# Fitting a minibinder to a helix, a strand and a loop

How does a binder grip a surface where oily side chains sit among charges and amides? It must shield the hydrophobic groups from water while leaving each polar group either solvated or paired. That is the problem posed by our target, a cytoplasmic protein from Pseudomonadota, or possibly one domain of it.

Target sequence: MAEDRNQDPQMDAEGLYQEDNFTDRRVGAIRRLSPVRADGSADPGRPVLFIGQAEIMTNMGPVPINFEIEGQTLADAVIGFAPAAQVAIERTVQQIQEMRRQQASQLVVPQGPVPGITGGRGGGKIQMP

Starting minibinder, 92 residues: SSREKAREAIRLARELAEVDLDDDEAFRRIAREIDDVLEDLARENPGDSIFRRVHRIINLIAKLYEEGMLSERNKDYFLSSMISMLERYLAQ

Predicted complex (target, then binder):
């Protein structure tokens, strides 16, 4: 029973989606996630999802953003792209501000560009004594 | 009037687009003027979400500036978005 196979990422056959990518070649892209069964047939019991993808250039380099867009159709997602992107950019800036406050404590393992690692609670704020 | 303030906000946004980001005094002055005009617009028109939306854009620009994340490219993007929304308002 002690196989390293338990450490390998396993794809979730019940969570499969067919992805379609749409871009205007200017502001970004929208991925449409259409649920499918393991045999590739449509799974109408799960909702279609839309993920917006954009990248903004900053003085510190590019900042990638991905965000959910509410809607049932691609047309809905196109309309909702800009306001969802704005919210996502605002959240990203707040997250960077929190990481900078944590790093101001100076005695913690560096938390560089790894967004999933936080040293704290309530949005990742920790100030070292 | 609200329409006159919207035209003023557009003028200021175009002026800010031309400001060198290294000119801190000019940037901060013009950004404060835009914020003041848009705050008045939002307060005078509480049922119209467009003015809250453009007010959020100038606040985002200011936040990016304070964090050292504002580039000429993202400044141009956000100011163009603000101008476009205000121009659509004026076209009504």
């Amino acid at each position: 029973m002690a196989e390293d196979r338990n450490q390998d990422p396993q794809m979730d056959a019940e969570g499969l989606y067919q992805e379609d990518n749409f871009t205007d070649r200017r502001v970004g892209a929208i991925r449409r996630l259409s649920p499918v069964r393991a045999d590739g047939s449509a799974d109408p019991g799960r909702p279609v999802l839309f993920i917006g993808q954009a990248e903004i250039m900053t003085n510190m380099g590019p900042v990638p953003i991905n965000f959910e867009i509410e809607g049932q159709t691609l047309a809905d997602a196109v309309i909702g792209f800009a306001p969802a992107a704005q919210v996502a950019i605002e959240r990203t800036v707040q997250q960077i501000q929190e990481m900078r406050r944590q790093q101001a404590s100076q005695l913690v393992v560096p938390q560089g560009p790894v967004p999933g690692i936080t040293g704290g609670r309530g949005g990742g704020k920790i100030q070292m004594p | 009037s609200s329409r006159e303030k919207a035209r003023e906000a557009i003028r200021l946004a175009r002026e800010l687009a031309e400001v060198d980001l290294d000119d801190d005094e000019a940037f901060r002055r013009i950004a404060r003027e835009i914020d003041d005009v848009l705050e008045d617009l939002a307060r005078e028109n509480p049922g119209d979400s467009i003015f809250r939306r453009v007010h959020r854009i100038i606040n985002l620009i200011a936040k990016l500036y304070e964090e050292g994340m504002l580039s000429e490219r993202n400044k141009d993007y956000f100011l163009s978005s603000m101008i476009s929304m205000l121009e659509r308002y004026l076209a009504q």

Every structure here is predicted, and every outcome is inferred from those models without any measurement. Each step mutates the best design so far, called the parent. The first parent has no reliable placement on the target.

## 1. E67Y/S71P/F78Y

What happens if binder helices 3 and 4 each take a tyrosine, and the loop between them a proline? The result is a predicted loss. Neither design docks convincingly, so contacts cannot tell us why, and the parent stays.

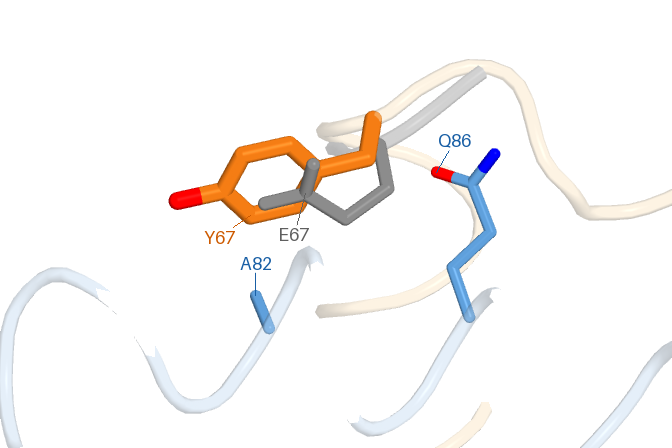
Binder mutation E67Y, with the old binder overlaid on the new pose, shows the old side chain in gray, the new one in orange, and target A82 and Q86 in blue. Each close-up shows one of several predicted models, with close polar atoms joined by dashes; the text follows the consensus of the predictions, so the two can differ.

## 2. R56E/I57V/K63A/L70A

How does the binder fare with one charge reversed and three side chains shortened? It takes a predicted loss. Its placement remains uncertain, leaving no interface to interpret.

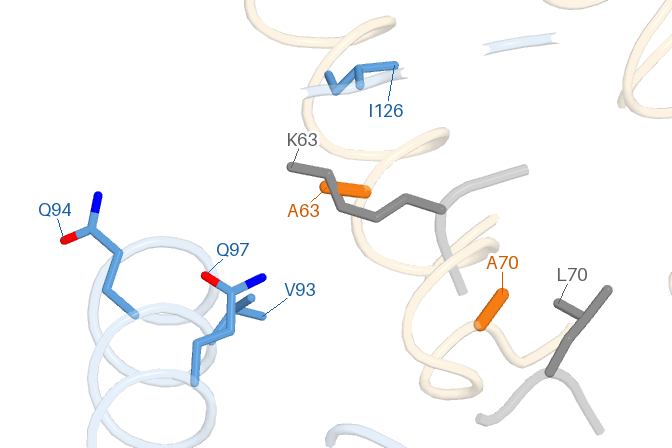
Binder K63A and L70A are shown with target V93, Q94, Q97 and I126.

## 3. I57H/L60Y/L70T

What if three aliphatic residues in helix 3 and the loop become capable of side-chain hydrogen bonding? A loss is predicted here too. No trustworthy complex emerges to explain it, and we keep the starting design.

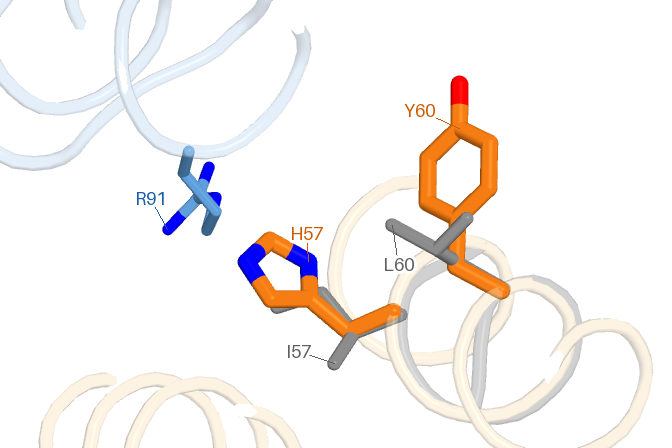
Binder L60Y and I57H appear with target R91, the old binder overlaid on the new pose.

## 4. I57L/L60I/E67Q/F78L

Does it help to reshape three hydrophobic side chains and neutralize a glutamate? No, this is a predicted loss. The binder still lacks a dependable position, so the cause stays open.

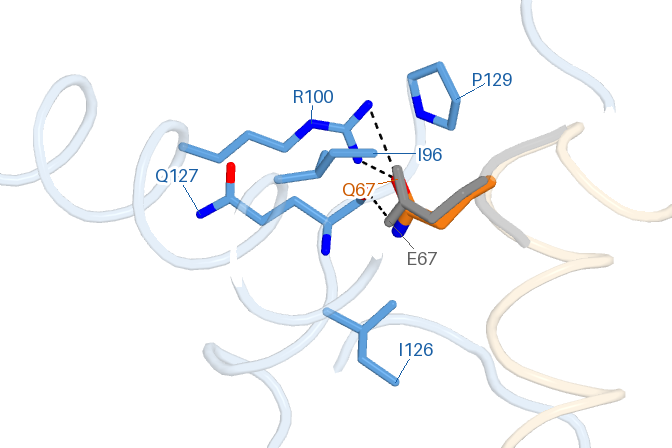
Binder E67Q appears with target I96, R100, I126, Q127 and P129, the old binder overlaid on the new pose.

## 5. I57L/M69L/R73Q

What comes of leucines in helix 3 and the loop, with a glutamine in helix 4? They bring a predicted gain, and this design becomes the parent.

A credible interface now appears. Binder L57 rests against target Q86, binder L69 against target T58 and I96, and binder Q73 against target M57. Leucine is less flexible than methionine, and glutamine avoids placing a charge beside a hydrophobic residue. Either could help, but no mutation is isolated, and I57L was also part of the loss in step 4.

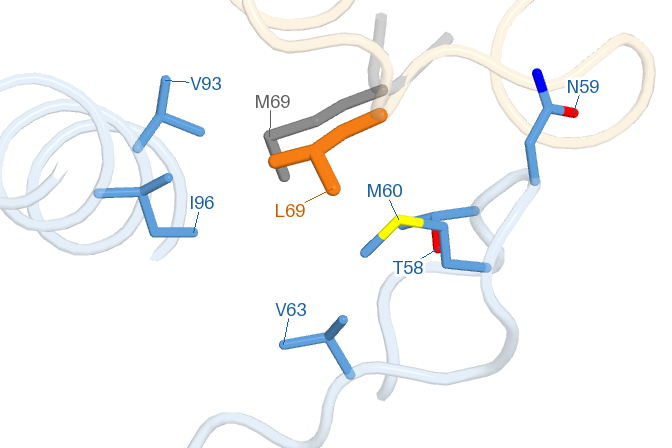
Binder M69L is shown with target T58, N59, M60, V63, V93 and I96.

## 6. L64M/E67R/L69F/N74H

Can this interface use a methionine, a reversed charge and two new rings? The answer is a large predicted loss, with no reliable docking left.

In the parent, binder E67 forms a salt bridge with target R100 and a hydrogen bond with target Q97, so arginine would set like charges together. Binder L64, L69 and N74 lie against target V93, I96 and M57 respectively, where the rings might also crowd the fit.

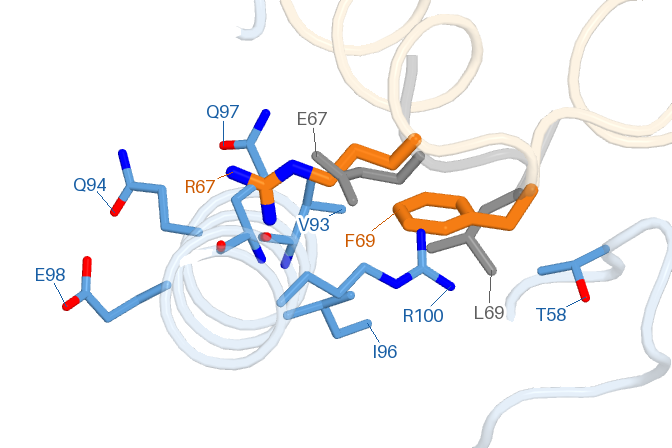
Binder L69F and E67R, overlaid on the parent's pose, appear with target residues including T58, I96, Q97 and R100.

## 7. L57F/E72L/N74Q

What about phenylalanine at binder position 57, leucine at 72 and a longer amide at 74? The predicted loss is large, and the placement becomes uncertain.

Binder E72 has no steady partner in the parent, but N74 hydrogen-bonds to the backbone of target M57. An extra methylene could misalign that bond, while phenylalanine may be too bulky beside target Q86.

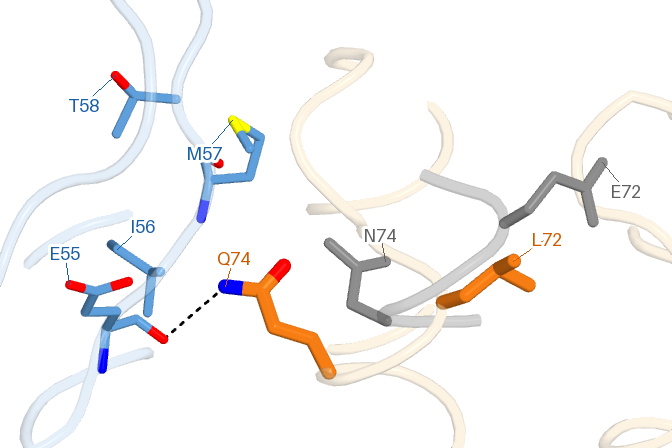
Binder N74Q and E72L are shown with target E55, I56, M57 and T58.

## 8. L57G/E66N/S71V

Where do glycine and asparagine in helix 3, plus valine in the loop, take us? To a predicted loss, without a dependable complex.

Glycine removes the side chain that meets target Q86 and tends to destabilize helices. Valine removes the hydroxyl that bonds to the backbone of target M57, whereas binder E66 has no lasting contact to lose. This step cannot separate the three.

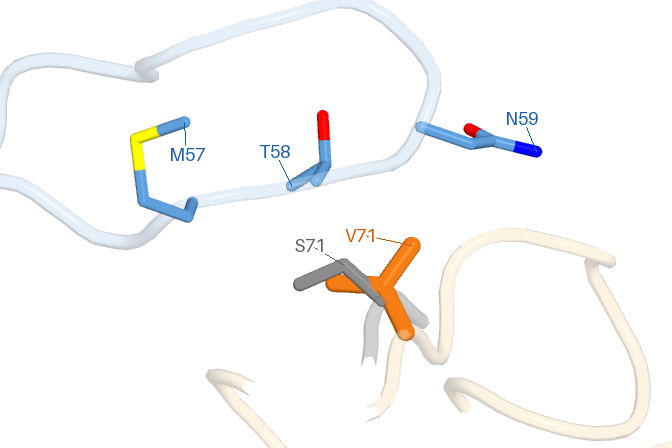
Binder S71V is drawn with target M57, T58 and N59.

## 9. D35N/R56L/L64F/Y77N

What follows from removing two charges, adding one ring and deleting another? A large predicted loss follows, and the docking is no longer credible.

Leucine cannot keep binder R56's salt bridge to target E90, and phenylalanine may overfill the space that binder L64 occupies beside target V93. These seem the likelier causes, since binder Y77 only grazes target V27 and binder D35 has no steady partner.

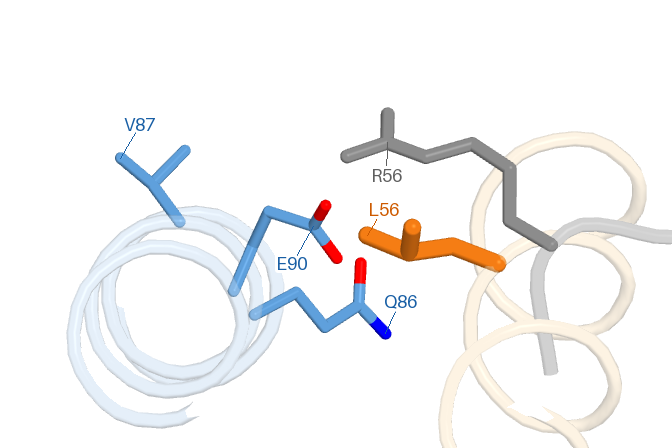
Binder R56L is shown with target Q86, V87 and E90.

## 10. L57I/L60R/E66Q

How does helix 3 respond to isoleucine, arginine and glutamine? With a large predicted loss, and no secure placement.

In the parent, binder L60 lies against target I89 and E90. Arginine might seem a match for that glutamate, but it would probably press a charge against the isoleucine. Undoing the earlier mutation at binder position 57 may also contribute.

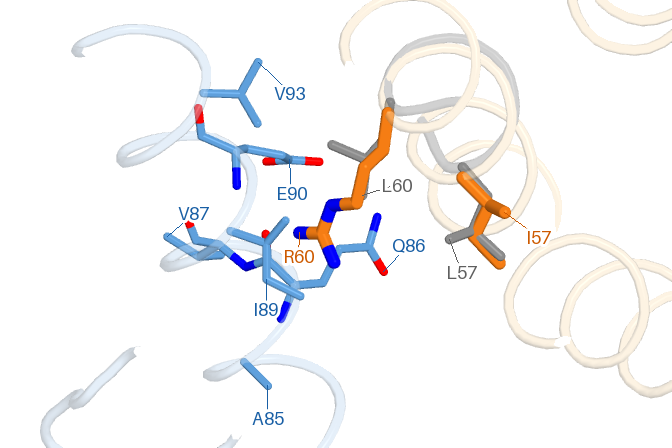
Binder L60R and L57I, overlaid on the parent's pose, appear with target residues including Q86, I89, E90 and V93.

## 11. D35N/L57A/E66N

What if two acids become asparagines and binder L57 becomes alanine? The prediction is a loss, so the parent from step 5 stays.

Docking is again unreliable. Neither acid holds a steady target contact in the parent, which suggests that the cost lies in trimming the leucine beside target Q86. Alanine suits a helix but has little reach.

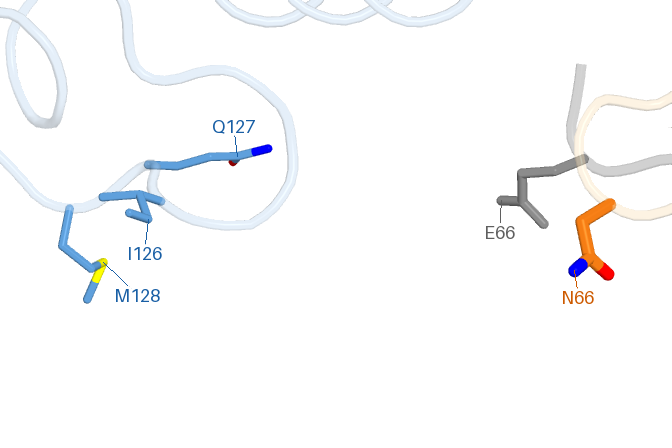
Binder E66N is shown with target I126, Q127 and M128.

## 12. S71V

What does valine in the loop do by itself? It gives a predicted gain and is carried forward.

Serine's hydrogen bond to the backbone of target M57 disappears, while packing against target T58 and N59 remains. A larger nonpolar surface may be worth more here than a bond that competes with water. The loss in step 8 therefore probably reflects the other mutations, or the combination.

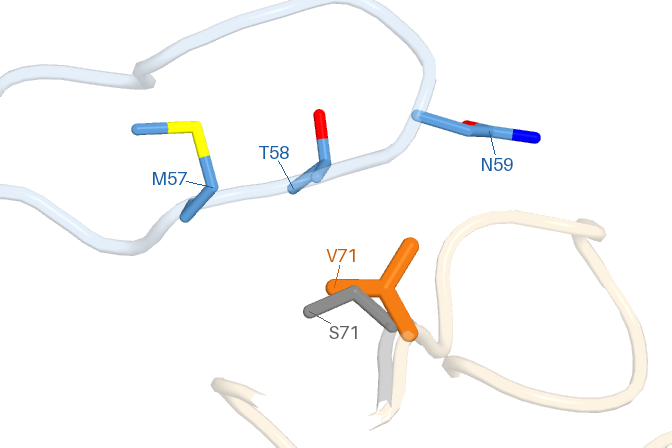
Binder S71V appears beside target M57, T58 and N59.

## 13. L64M/G68D

How do methionine in helix 3 and aspartate in the loop fare together? They produce a large predicted gain, and both join the parent.

Binder D68 keeps glycine's backbone hydrogen bond to target N59 and adds one from its side chain, which may steady the loop. Binder M64 meets target V93, as leucine did. Elsewhere, binder V71 now reaches target M57, while binder E67 loses its packing against target R100. The new bond is a tempting explanation, but the credit belongs to the pair.

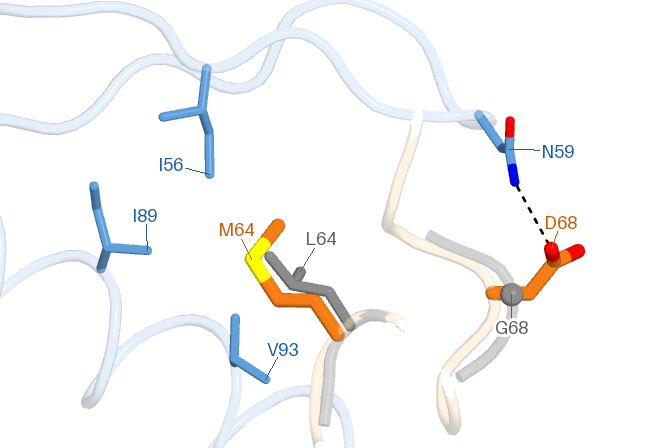
Binder L64M and G68D are shown with target I56, N59, I89 and V93.

## 14. E66N

Does asparagine at binder position 66 matter alone? The prediction is essentially unchanged, so the parent keeps its glutamate.

Unlike E66, binder N66 touches K125 in the target's tail. Binder F27 and R28 also meet target I126, and binder D35 meets target M128. This glycine-rich tail is probably flexible, which could make such contacts worth little.

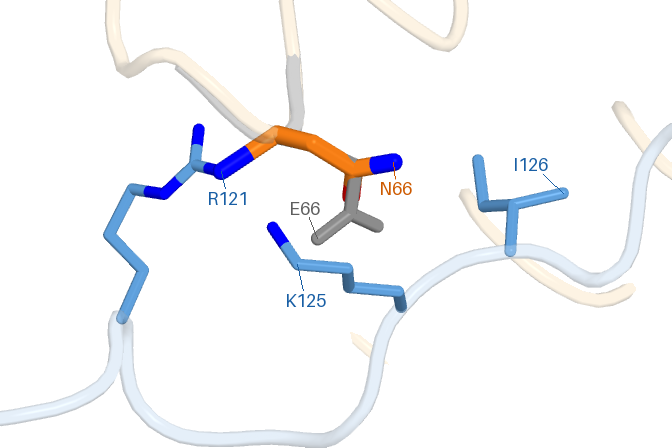
Binder E66N appears with target R121, K125 and I126, the old binder overlaid on the new pose.

## 15. R28V/R32A/D48S/N74T

What happens when three charged residues are replaced and helix 4 takes a threonine? We get a predicted gain, and all four mutations are kept.

Binder T74 preserves asparagine's hydrogen bond to the backbone of target M57 and adds packing against target I56, as suits a side chain with both a hydroxyl and a methyl group. The backbones of binder L69 and target N59 also form a hydrogen bond. The other three positions have no steady target contact before or after, so threonine is the plausible contributor, though it is not isolated.

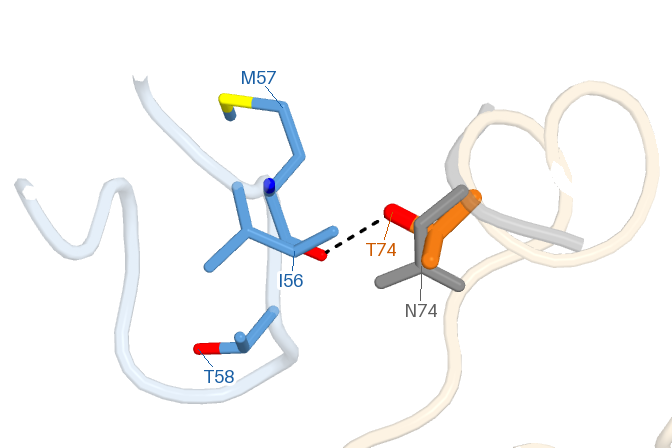
Binder N74T is shown with target I56, M57 and T58.

## 16. N59R/E66N

And if E66N comes with an arginine at binder position 59? Neither a gain nor a loss is predicted, and the parent stands.

Both positions previously lack steady partners. Now binder R59 touches target M128 and P129, while binder N66 touches target K125 and bonds to the backbone of target I126. Binder F27 and A62 reach that isoleucine too. Once more, contacts with the tail bring no evident benefit.

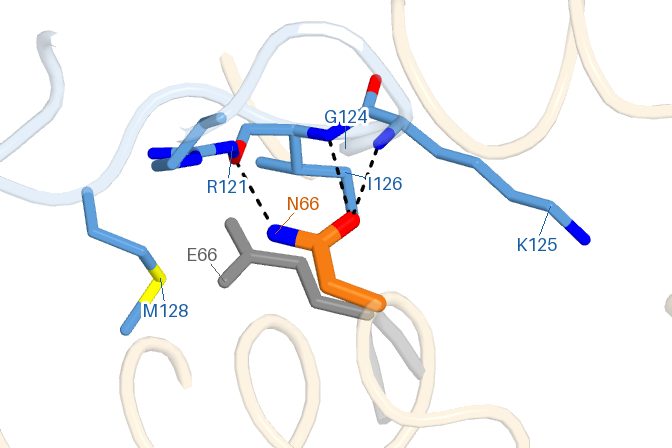
Binder E66N is drawn with target R121, G124, K125, I126 and M128.

## 17. R53L/L57H/L60N

What if helix 3 trades an arginine for leucine, and two leucines for polar residues? This yields a predicted loss, and the mutations are dropped.

Binder L53 still lies against target A82 and P83 and now touches target Q86, but loses arginine's hydrogen bonds to it. Binder H57 and N60 bond to that glutamine instead, and binder K63 gains a salt bridge to target E90 while losing its bond to target Q94. Meanwhile, binder positions 60, 63 and 64 all lose contact with target V93. The new polar contacts apparently fail to repay the lost packing and bonds.

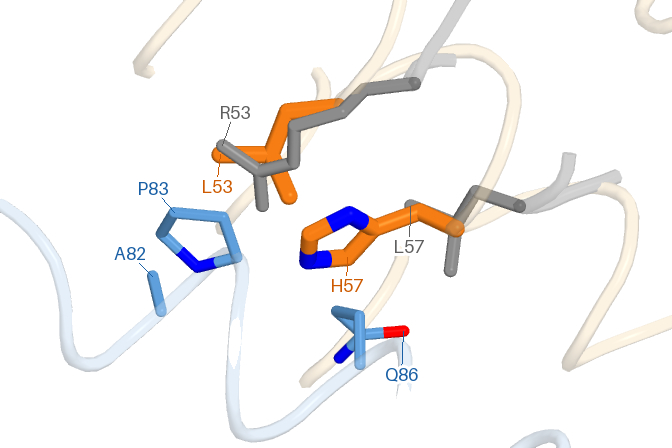
Binder R53L and L57H are shown with target A82, P83 and Q86.

## What this target wants

The best design comes from step 15. It carries R28V/R32A/D48S/I57L/L64M/G68D/M69L/S71V/R73Q/N74T and shows a large predicted gain over the start, with a confidently modelled interface.

Final sequence: SSREKAREAIRLARELAEVDLDDDEAFVRIAAEIDDVLEDLARENPGSSIFRRVHRLINLIAKMYEEDLLVEQTKDYFLSSMISMLERYLAQ

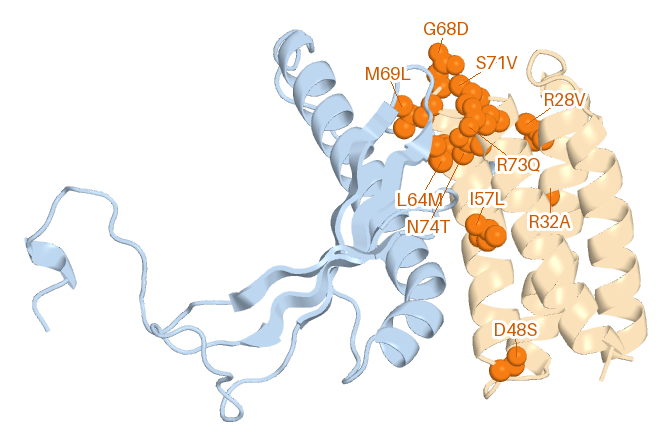
The whole final complex shows the target in pale blue and the binder in pale orange, with side chains that differ from the start as orange spheres.

The predictions favor a hydrophobic stripe on binder helix 3, where L57, L60 and M64 follow target Q86, I89 and V93. Polar partners flank it: binder R53 and K63 hydrogen-bond to target Q86 and Q94, while binder R56 and E67 pair with the opposite charges of target E90 and R100.

Along the target's strand and loop, they favor nonpolar packing combined with backbone hydrogen bonds. Binder residues 68 to 70 hold target N59 through their backbone, assisted by the D68 side chain. Binder L69 nestles among target T58, M60, V93 and I96, and binder F78 spans target I56 and I89. Small branched residues suit binder positions 71 and 74, with neutral Q73 beside target M57.

The predictions disfavor combinations that remove the salt bridges, shrink or enlarge binder L57, make binder L60 polar, or put phenylalanine at binder position 64 or 69, although each warning rests on mutations made in groups. Reaching for the target's tail offers no predicted advantage.